# Mutating a minibinder against an Emiliania huxleyi La-type protein

The target was the HTH La-type RNA-binding domain-containing protein from Emiliania huxleyi.

Target sequence, possibly a single domain: MAEAASDSSLAPPAELVSQLGFYFSDSNLRRDRFLIRLTGADGTGAVPIETLATFNRVAAHTQDVGVIVAALRQAPGLVVSDDEQSVRRVSPLP

Starting binder sequence: PIPPEYRELERELGIDGDKPFGTERIRRAVRLSPRQRARVRRIMRRQRALNARLDAGEISEEEYDARYARIEAALERALQ

Predicted complex (target, then binder):
């Protein structure tokens, strides 16, 4: 029988999930010149997860790409590619 | 974490310190004279103007990339 689990290391930090969602948000993405170059003007282009791992606010949480992927999967409105190499917005910027 | 004086330069120069190139560029910019910083500000203004033209649909992504590369090269020279 499963023990009382206090191990939350499998869950990505909530602050990382929020940070990643913020990068792609309607209000931020259009103003983030670096990211918008990768996504294109409508915001739906794929961004390499390796690139996101280099951002200082992301690197402060983790350098483990698996944790970043898990966080991206929890961020609303984002789709991680099948090969787990990139992420994109589901919906275009308004 | 970015020191407070770096944040002032980040705003003045328009360089995003979250991105890896931005933090390193701010570190180099701290060592520049006021005249050299003014040159960086002008280069960054060119980049913002180019971004605005792309956002407005006035230039293609291919033309944007070519001009962006030239602005980036000028910035690298100005930060040396």
């Amino acid at each position: 029988m499963a023990e009382a689990a206090s191990d939350s290391s499998l869950a990505p930090p909530a602050e990382l999930v929020s940070q990643l969602g913020f990068y792609f948000s309607d209000s931020n993405l259009r103003r983030d010149r670096f990211l918008i170059r990768l996504t294109g003007a409508d915001g739906t282009g794929a961004v390499p997860i390796e690139t996101l791992a280099t951002f200082n606010r992301v690197a402060a949480h983790t350098q483990d790409v698996g944790v970043i992927v898990a966080a991206l999967r929890q961020a609303p409105g984002l789709v991680v590619s099948d090969d787990e190499q990139s992420v994109r917005r589901v919906s275009p910027l308004p | 974490p970015i020191p407070p004086e770096y944040r002032e330069l980040e705003r003045e120069l328009g360089i995003d310190g979250d991105k890896p190139f931005g933090t390193e560029r701010i570190r180099r910019a701290v060592r520049l004279s006021p005249r050299q910083r003014a040159r960086v500000r002008r280069i960054m203004r060119r980049q913002r103007a180019l971004n605005a033209r792309l956002d407005a649909g006035e230039i293609s992504e291919e033309e944007y990339d070519a001009r962006y590369a030239r602005i980036e090269a000028a910035l690298e020279r100005a930060l040396q």

All structures and binding effects reported here were predicted by computation, and none was measured.

## 1. Binder positions 18 and 54

The variant with D to E at position 18 and L to Y at position 54 was compared with the starting binder, the first template. Its predicted binding was worse. The mutations lengthened an acidic side chain in a loop and put an aromatic ring on helix 3. Neither design could be placed reliably on the target, so contacts offered no explanation, and both mutations were dropped.

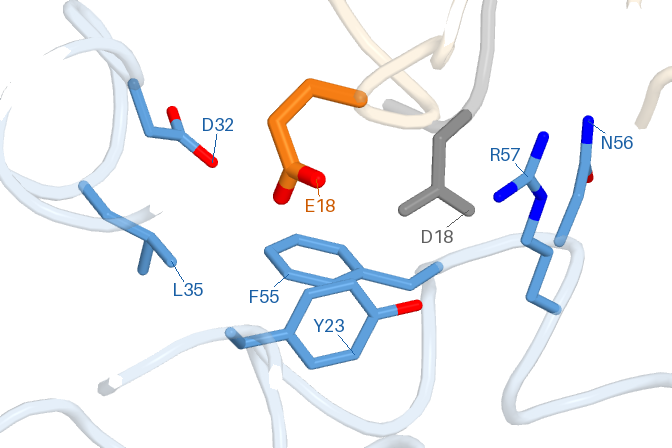
D to E at binder position 18, with the old side chain gray, the new one orange, and target residues including Y23, F55, N56 and R57 blue. Dashes in these pictures mark polar contacts in a single prediction; the description keeps to bonds found in a majority of the models.

## 2. Binder position 25

The binder with R to A at position 25 was a weaker predicted hit than the template. Alanine removed a long, positively charged side chain from helix 2. With no dependable pose before or after, the cause remained unknown, and R25 stayed.

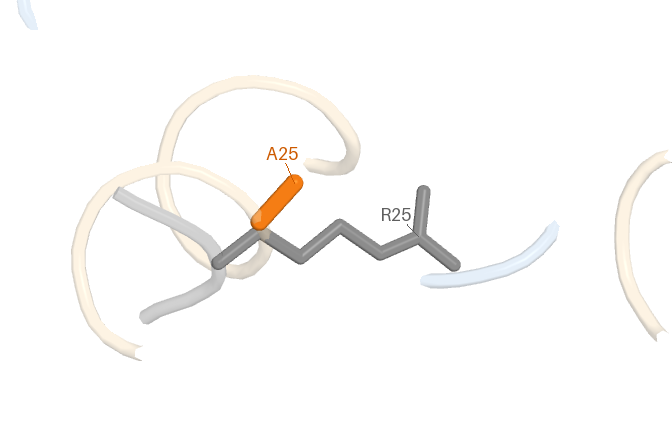
R to A at binder position 25, with the old binder laid onto the new pose and no target residue near enough to draw.

## 3. Binder position 68

Changing Y to H at position 68 decreased the binder's predicted affinity. Histidine put a smaller, more polar ring on helix 4. The binding mode was again uncertain for both designs, so no contact could be blamed, and the template was kept.

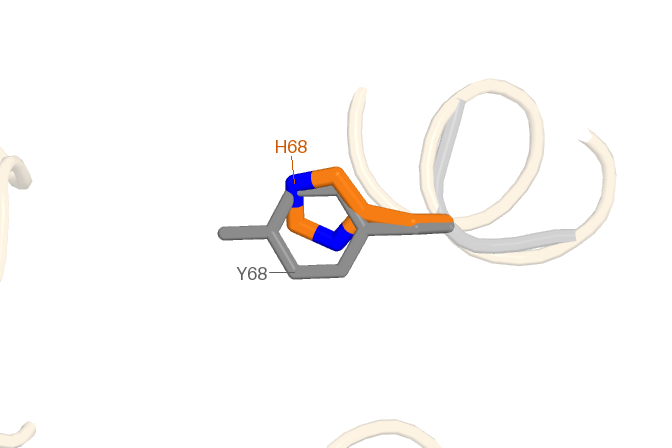
Y to H at binder position 68, with the old binder overlaid on the new pose and no target residue within drawing range.

## 4. Binder position 20

The variant with P to E at position 20 was set against the template, and its computed binding was worse. Proline often suits the start of a helix, here helix 2, so replacing it may have loosened the local backbone. There was no reliable complex in which to check that inference. P20 was retained.

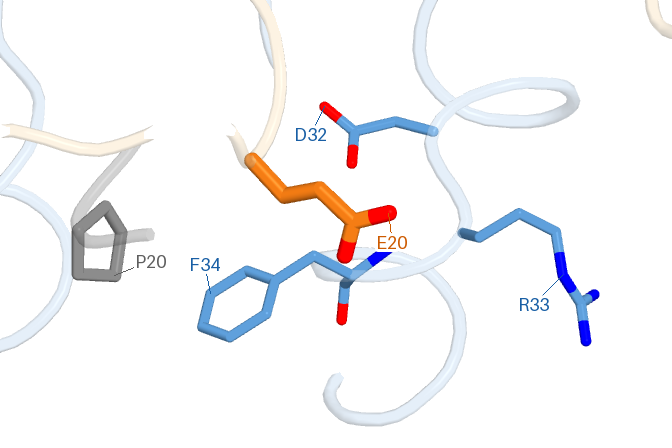
P to E at binder position 20 near target D32, R33 and F34, with the old binder laid onto the new pose.

## 5. Binder position 23

The binder with T to Q at position 23 was a stronger predicted hit than the template. Where the threonine design had no settled placement, this one had a defined pose, with Q23 on helix 2 resting against target N56. Glutamine reaches farther than threonine and is more at home in a helix, and either property may have helped. This variant became the template.

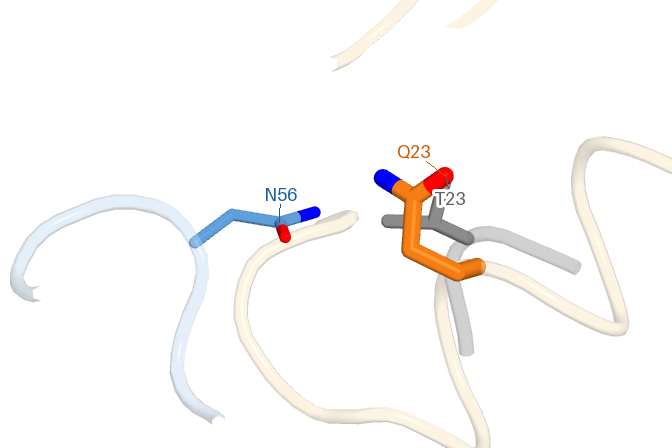
T to Q at binder position 23, beside target N56.

## 6. Binder position 10

Changing E to R at position 10 sharply decreased predicted affinity. In the template, E10 on helix 1 only grazed target R57, and after the mutation the binder could no longer be placed with confidence. So slight a contact did not explain so large a loss, although reversing the charge near an arginine could have introduced repulsion. E10 stayed.

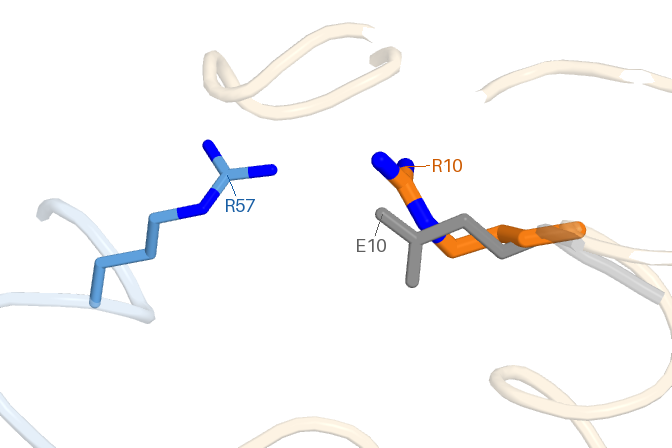
E to R at binder position 10 near target R57, with the variant laid onto the template's pose.

## 7. Binder positions 16 and 65

The variant with D to P at position 16 and D to T at position 65 was predicted to bind far worse than the template. Binder D16, in the loop, had formed a salt bridge with target R57, and binder D65, on helix 4, another with target R33. The variant lacked both charges and had no reliable pose. Proline may also have distorted the loop, but the two mutations could not be judged separately, and neither was kept.

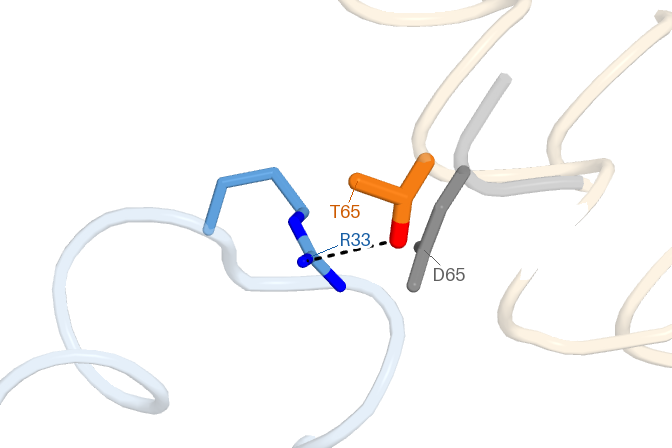
D to T at binder position 65, with target R33.

## 8. Binder position 18

The binder with D to E at position 18, this time alone, was a far weaker predicted hit than the template. Loop residue D18 had lain against target Y23 and R57, making a hydrogen bond to the first and a salt bridge to the second. It had also hydrogen-bonded to the backbone of target N56 and R57, while its own backbone paired with that of N56.

With glutamate, the pose became uncertain. Because the charge was unchanged, the likely problem was length: one extra methylene could push the carboxylate out of a closely fitted network. D18 was retained.

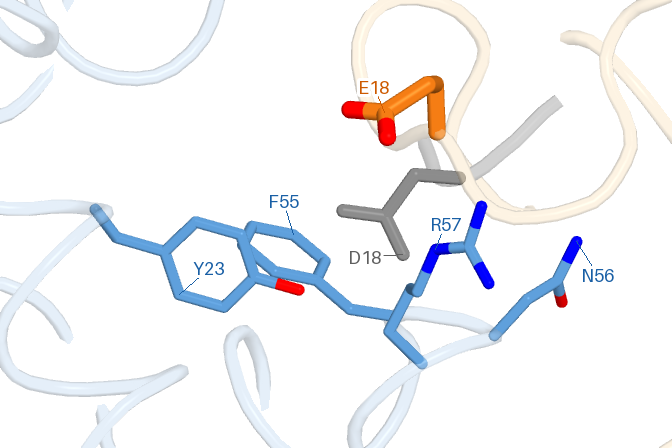
D to E at binder position 18, among target Y23, F55, N56 and R57.

## 9. Binder position 55

Changing D to E at position 55 lowered the modelled affinity. D55 on helix 3 had made a salt bridge with target R31, whereas the variant gave no trustworthy complex. Here too, charge alone seemed insufficient, and the shorter acid may have met the arginine at a better distance. The template was unchanged.

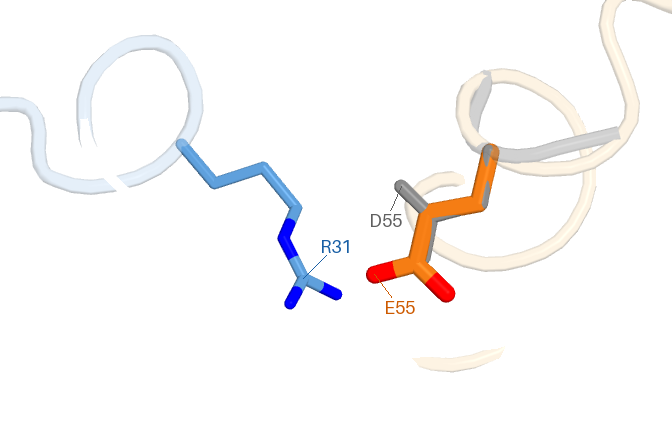
D to E at binder position 55 near target R31, with the variant overlaid on the template's pose.

## 10. Binder positions 19 and 61

The variant with K to Y at position 19 and E to Q at position 61 was compared with the template, and its predicted binding was worse. Loop residue K19 had formed a salt bridge with target D32 and lain against target F34, L35 and F55. E61 on helix 4 had touched target R30 and paired with its charge. The variant's placement was unresolved. The bulky ring, the loss of either charge, or a combination could have been responsible, and both mutations were discarded.

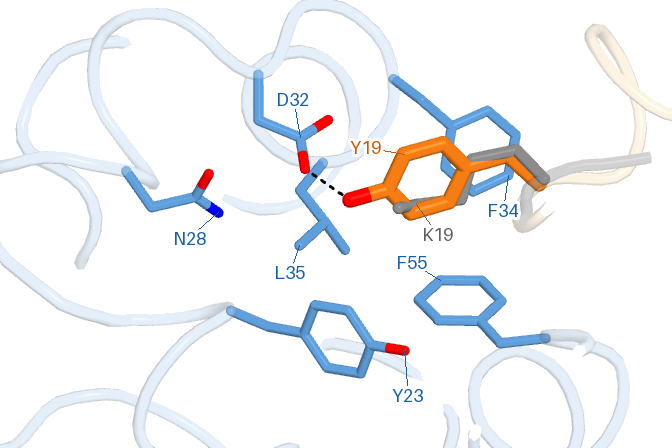
K to Y at binder position 19, with target residues including D32, F34, L35 and F55.

## 11. Binder position 23

The binder with Q to H at position 23 was a weaker computed hit than the template. Q23 had rested against target N56, but histidine, like the original threonine, left the pose uncertain. A flexible side chain ending in an amide perhaps fitted that asparagine better than a ring or a short branched group did. Q23 stayed.

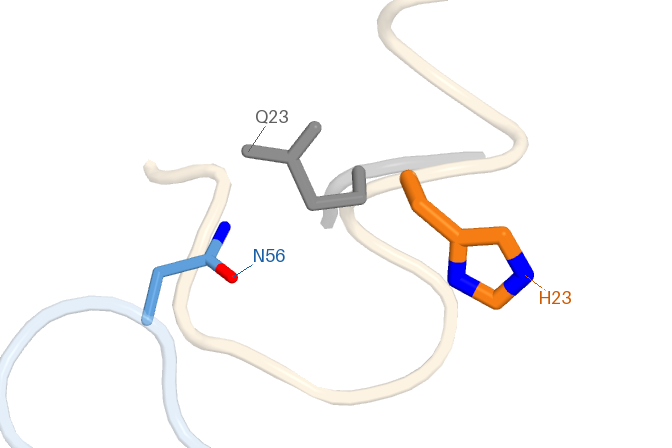
Q to H at binder position 23 near target N56, with the variant laid onto the template's pose.

## 12. Binder position 61

Changing E to D at position 61 increased predicted affinity. On helix 4, aspartate kept the salt bridge with target R30 but gave up the packing that glutamate had made against it. The shorter, less flexible acid may have held the charge pair at a smaller cost in side-chain freedom, though the contacts alone did not explain the gain. D61 entered the template.

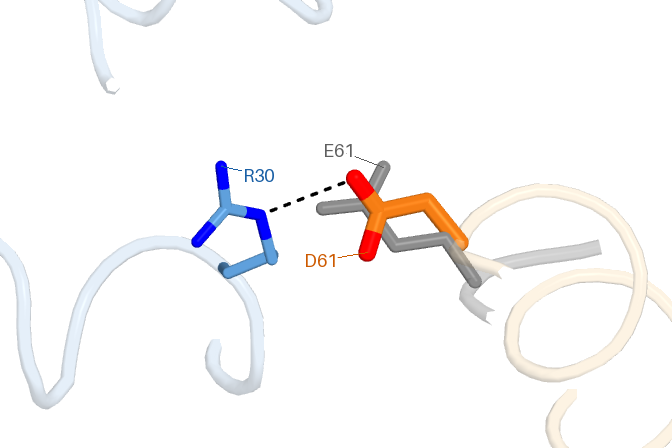
E to D at binder position 61, beside target R30.

## 13. Binder positions 21 and 65

The variant with F to L at position 21 and D to G at position 65 was predicted to bind better than the template. F21 on helix 2 had leaned on target F34, while leucine found no consistent partner. On helix 4, the salt bridge from D65 to target R33 gave way to a glancing contact from glycine. Elsewhere, binder K19 picked up packing against target L35.

These changes were mostly losses and did not readily explain the improvement. The binder may have settled slightly differently, but neither mutation could be credited alone. Both were carried forward.

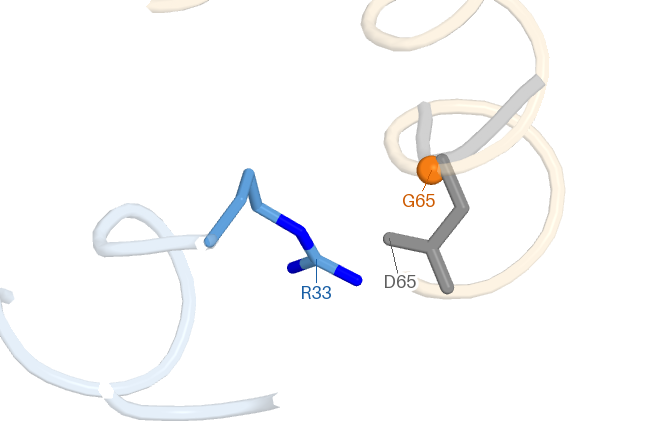
D to G at binder position 65, with target R33.

## 14. Binder position 16

The binder with D to F at position 16 was a far weaker predicted hit than the template. Phenylalanine removed the acid that had paired with target R57, and no dependable pose remained. This single mutation suggested that the loop needed a small, negatively charged residue here, consistent with the earlier proline-containing variant. D16 was retained.

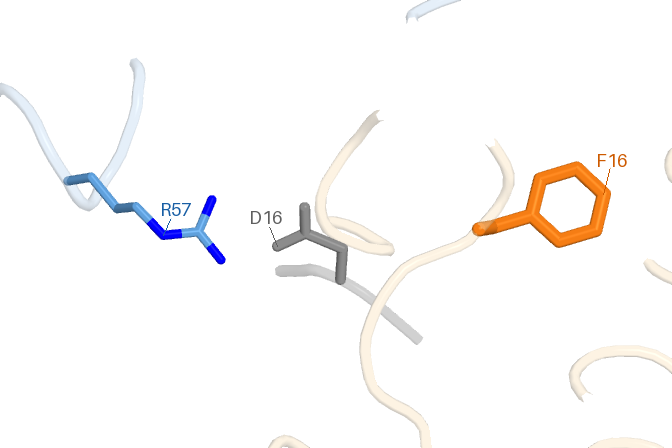
D to F at binder position 16 near target R57, with the variant overlaid on the template's pose.

## 15. Binder positions 16 and 18

Changing D to Y at position 16 and D to M at position 18 greatly decreased computed affinity. Both aspartates had formed salt bridges with target R57, and D18 had also engaged target Y23, F55 and N56. With larger, uncharged residues in their place, the binder had no well-defined position. Losing the acidic pair around R57 was the probable cause, although each mutation's share was unknown. Neither was kept.

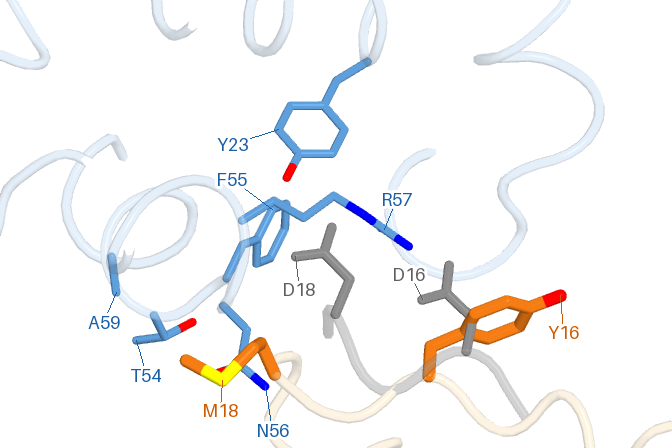
D to Y at binder position 16 and D to M at position 18, laid onto the template's pose near target residues including Y23, F55, N56 and R57.

## 16. Binder position 19

The variant with K to N at position 19 was set against the template, and its predicted binding was better. Asparagine stayed against target F34 and F55 but lost lysine's contacts with target L35 and D32, including the salt bridge. That bridge therefore appeared dispensable. A compact, neutral residue may have suited this arginine-rich surface better than lysine, without the bulk of the tyrosine tried earlier. N19 joined the template.

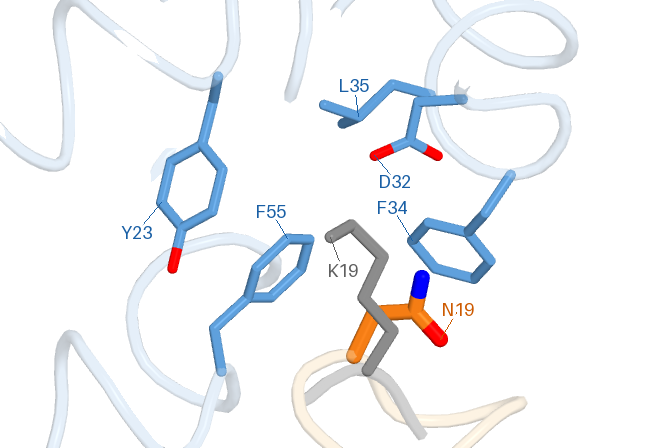
K to N at binder position 19, among target Y23, D32, F34, L35 and F55.

## 17. Binder positions 21 and 68

The binder with L to E at position 21 and Y to A at position 68 was a stronger predicted hit than the template. L21 had only brushed target F34 and R37, whereas glutamate lay against F34 and formed a salt bridge with R37. Alanine preserved the contact that Y68 had made with target R33. One turn along helix 4, binder E72 gained packing against target R33 and salt bridges with both R33 and R37.

Glutamate probably suited the neighbouring ring and positive charge, and the smaller alanine may have let E72 approach. Their contributions were not isolated, and both mutations were kept.

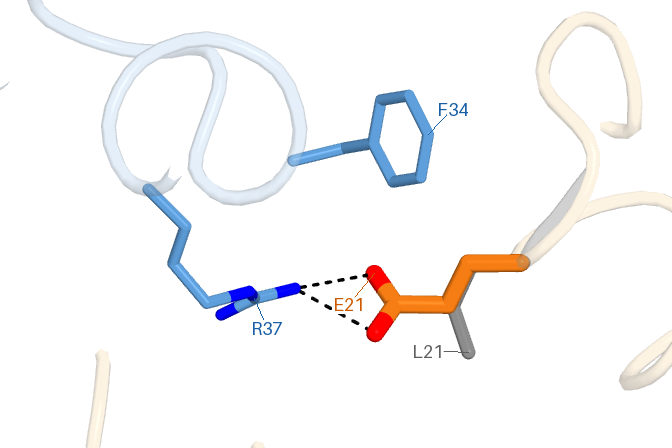
L to E at binder position 21, with target F34 and R37.

## The final design

Variant 17 was the best overall, with far better predicted binding than the start and a confidently modelled interface. It carried K to N at position 19, F to E at position 21 (by way of L), T to Q at position 23, E to D at position 61, D to G at position 65 and Y to A at position 68.

Final binder sequence: PIPPEYRELERELGIDGDNPEGQERIRRAVRLSPRQRARVRRIMRRQRALNARLDAGEISDEEYGARAARIEAALERALQ

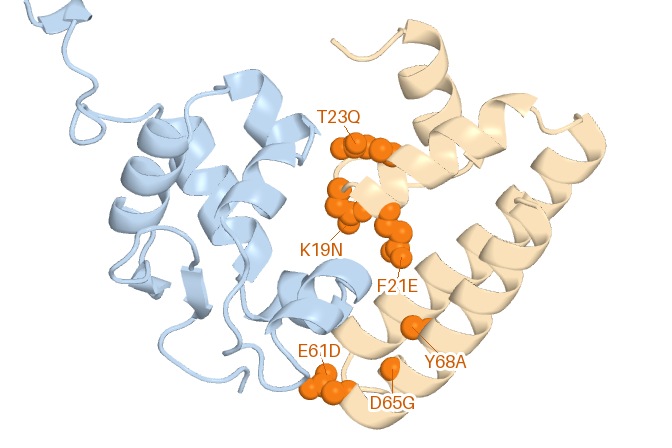
The whole final complex, with the target pale blue, the binder pale orange and side chains that differ from the start shown as orange spheres.

## What the predictions favored

The predictions favored precisely placed acids facing the target's arginines. The clearest case was the binder loop, where aspartates at 16 and 18 paired with target R57, and D18 also hydrogen-bonded to target Y23 and the nearby backbone. Aspartate was also preferred to glutamate at binder positions 55 and 61, opposite target R31 and R30. Binder E21 reached target R37 and binder E72 reached both R33 and R37, though neither was tested alone.

Among neutral residues, the models favored a compact asparagine at binder position 19 and proline at 20, both against target F34 and F55. They also favored glutamine at 23, which in the final complex hydrogen-bonded to target N56 and the backbone of target T54. Binder N51, L54 and Y64 lay against target R31. Small residues at binder positions 65 and 68 were compatible with better predicted binding, on evidence from paired mutations only.

The changes to avoid, according to the predictions, were replacing the loop aspartates with uncharged residues, lengthening the acid at binder position 18 or 55, and putting arginine at 10, near target R57. Adding negative charge did not help everywhere, as glutamate at binder position 20 showed, so an acid appeared useful only where its position and reach matched a partner on the target.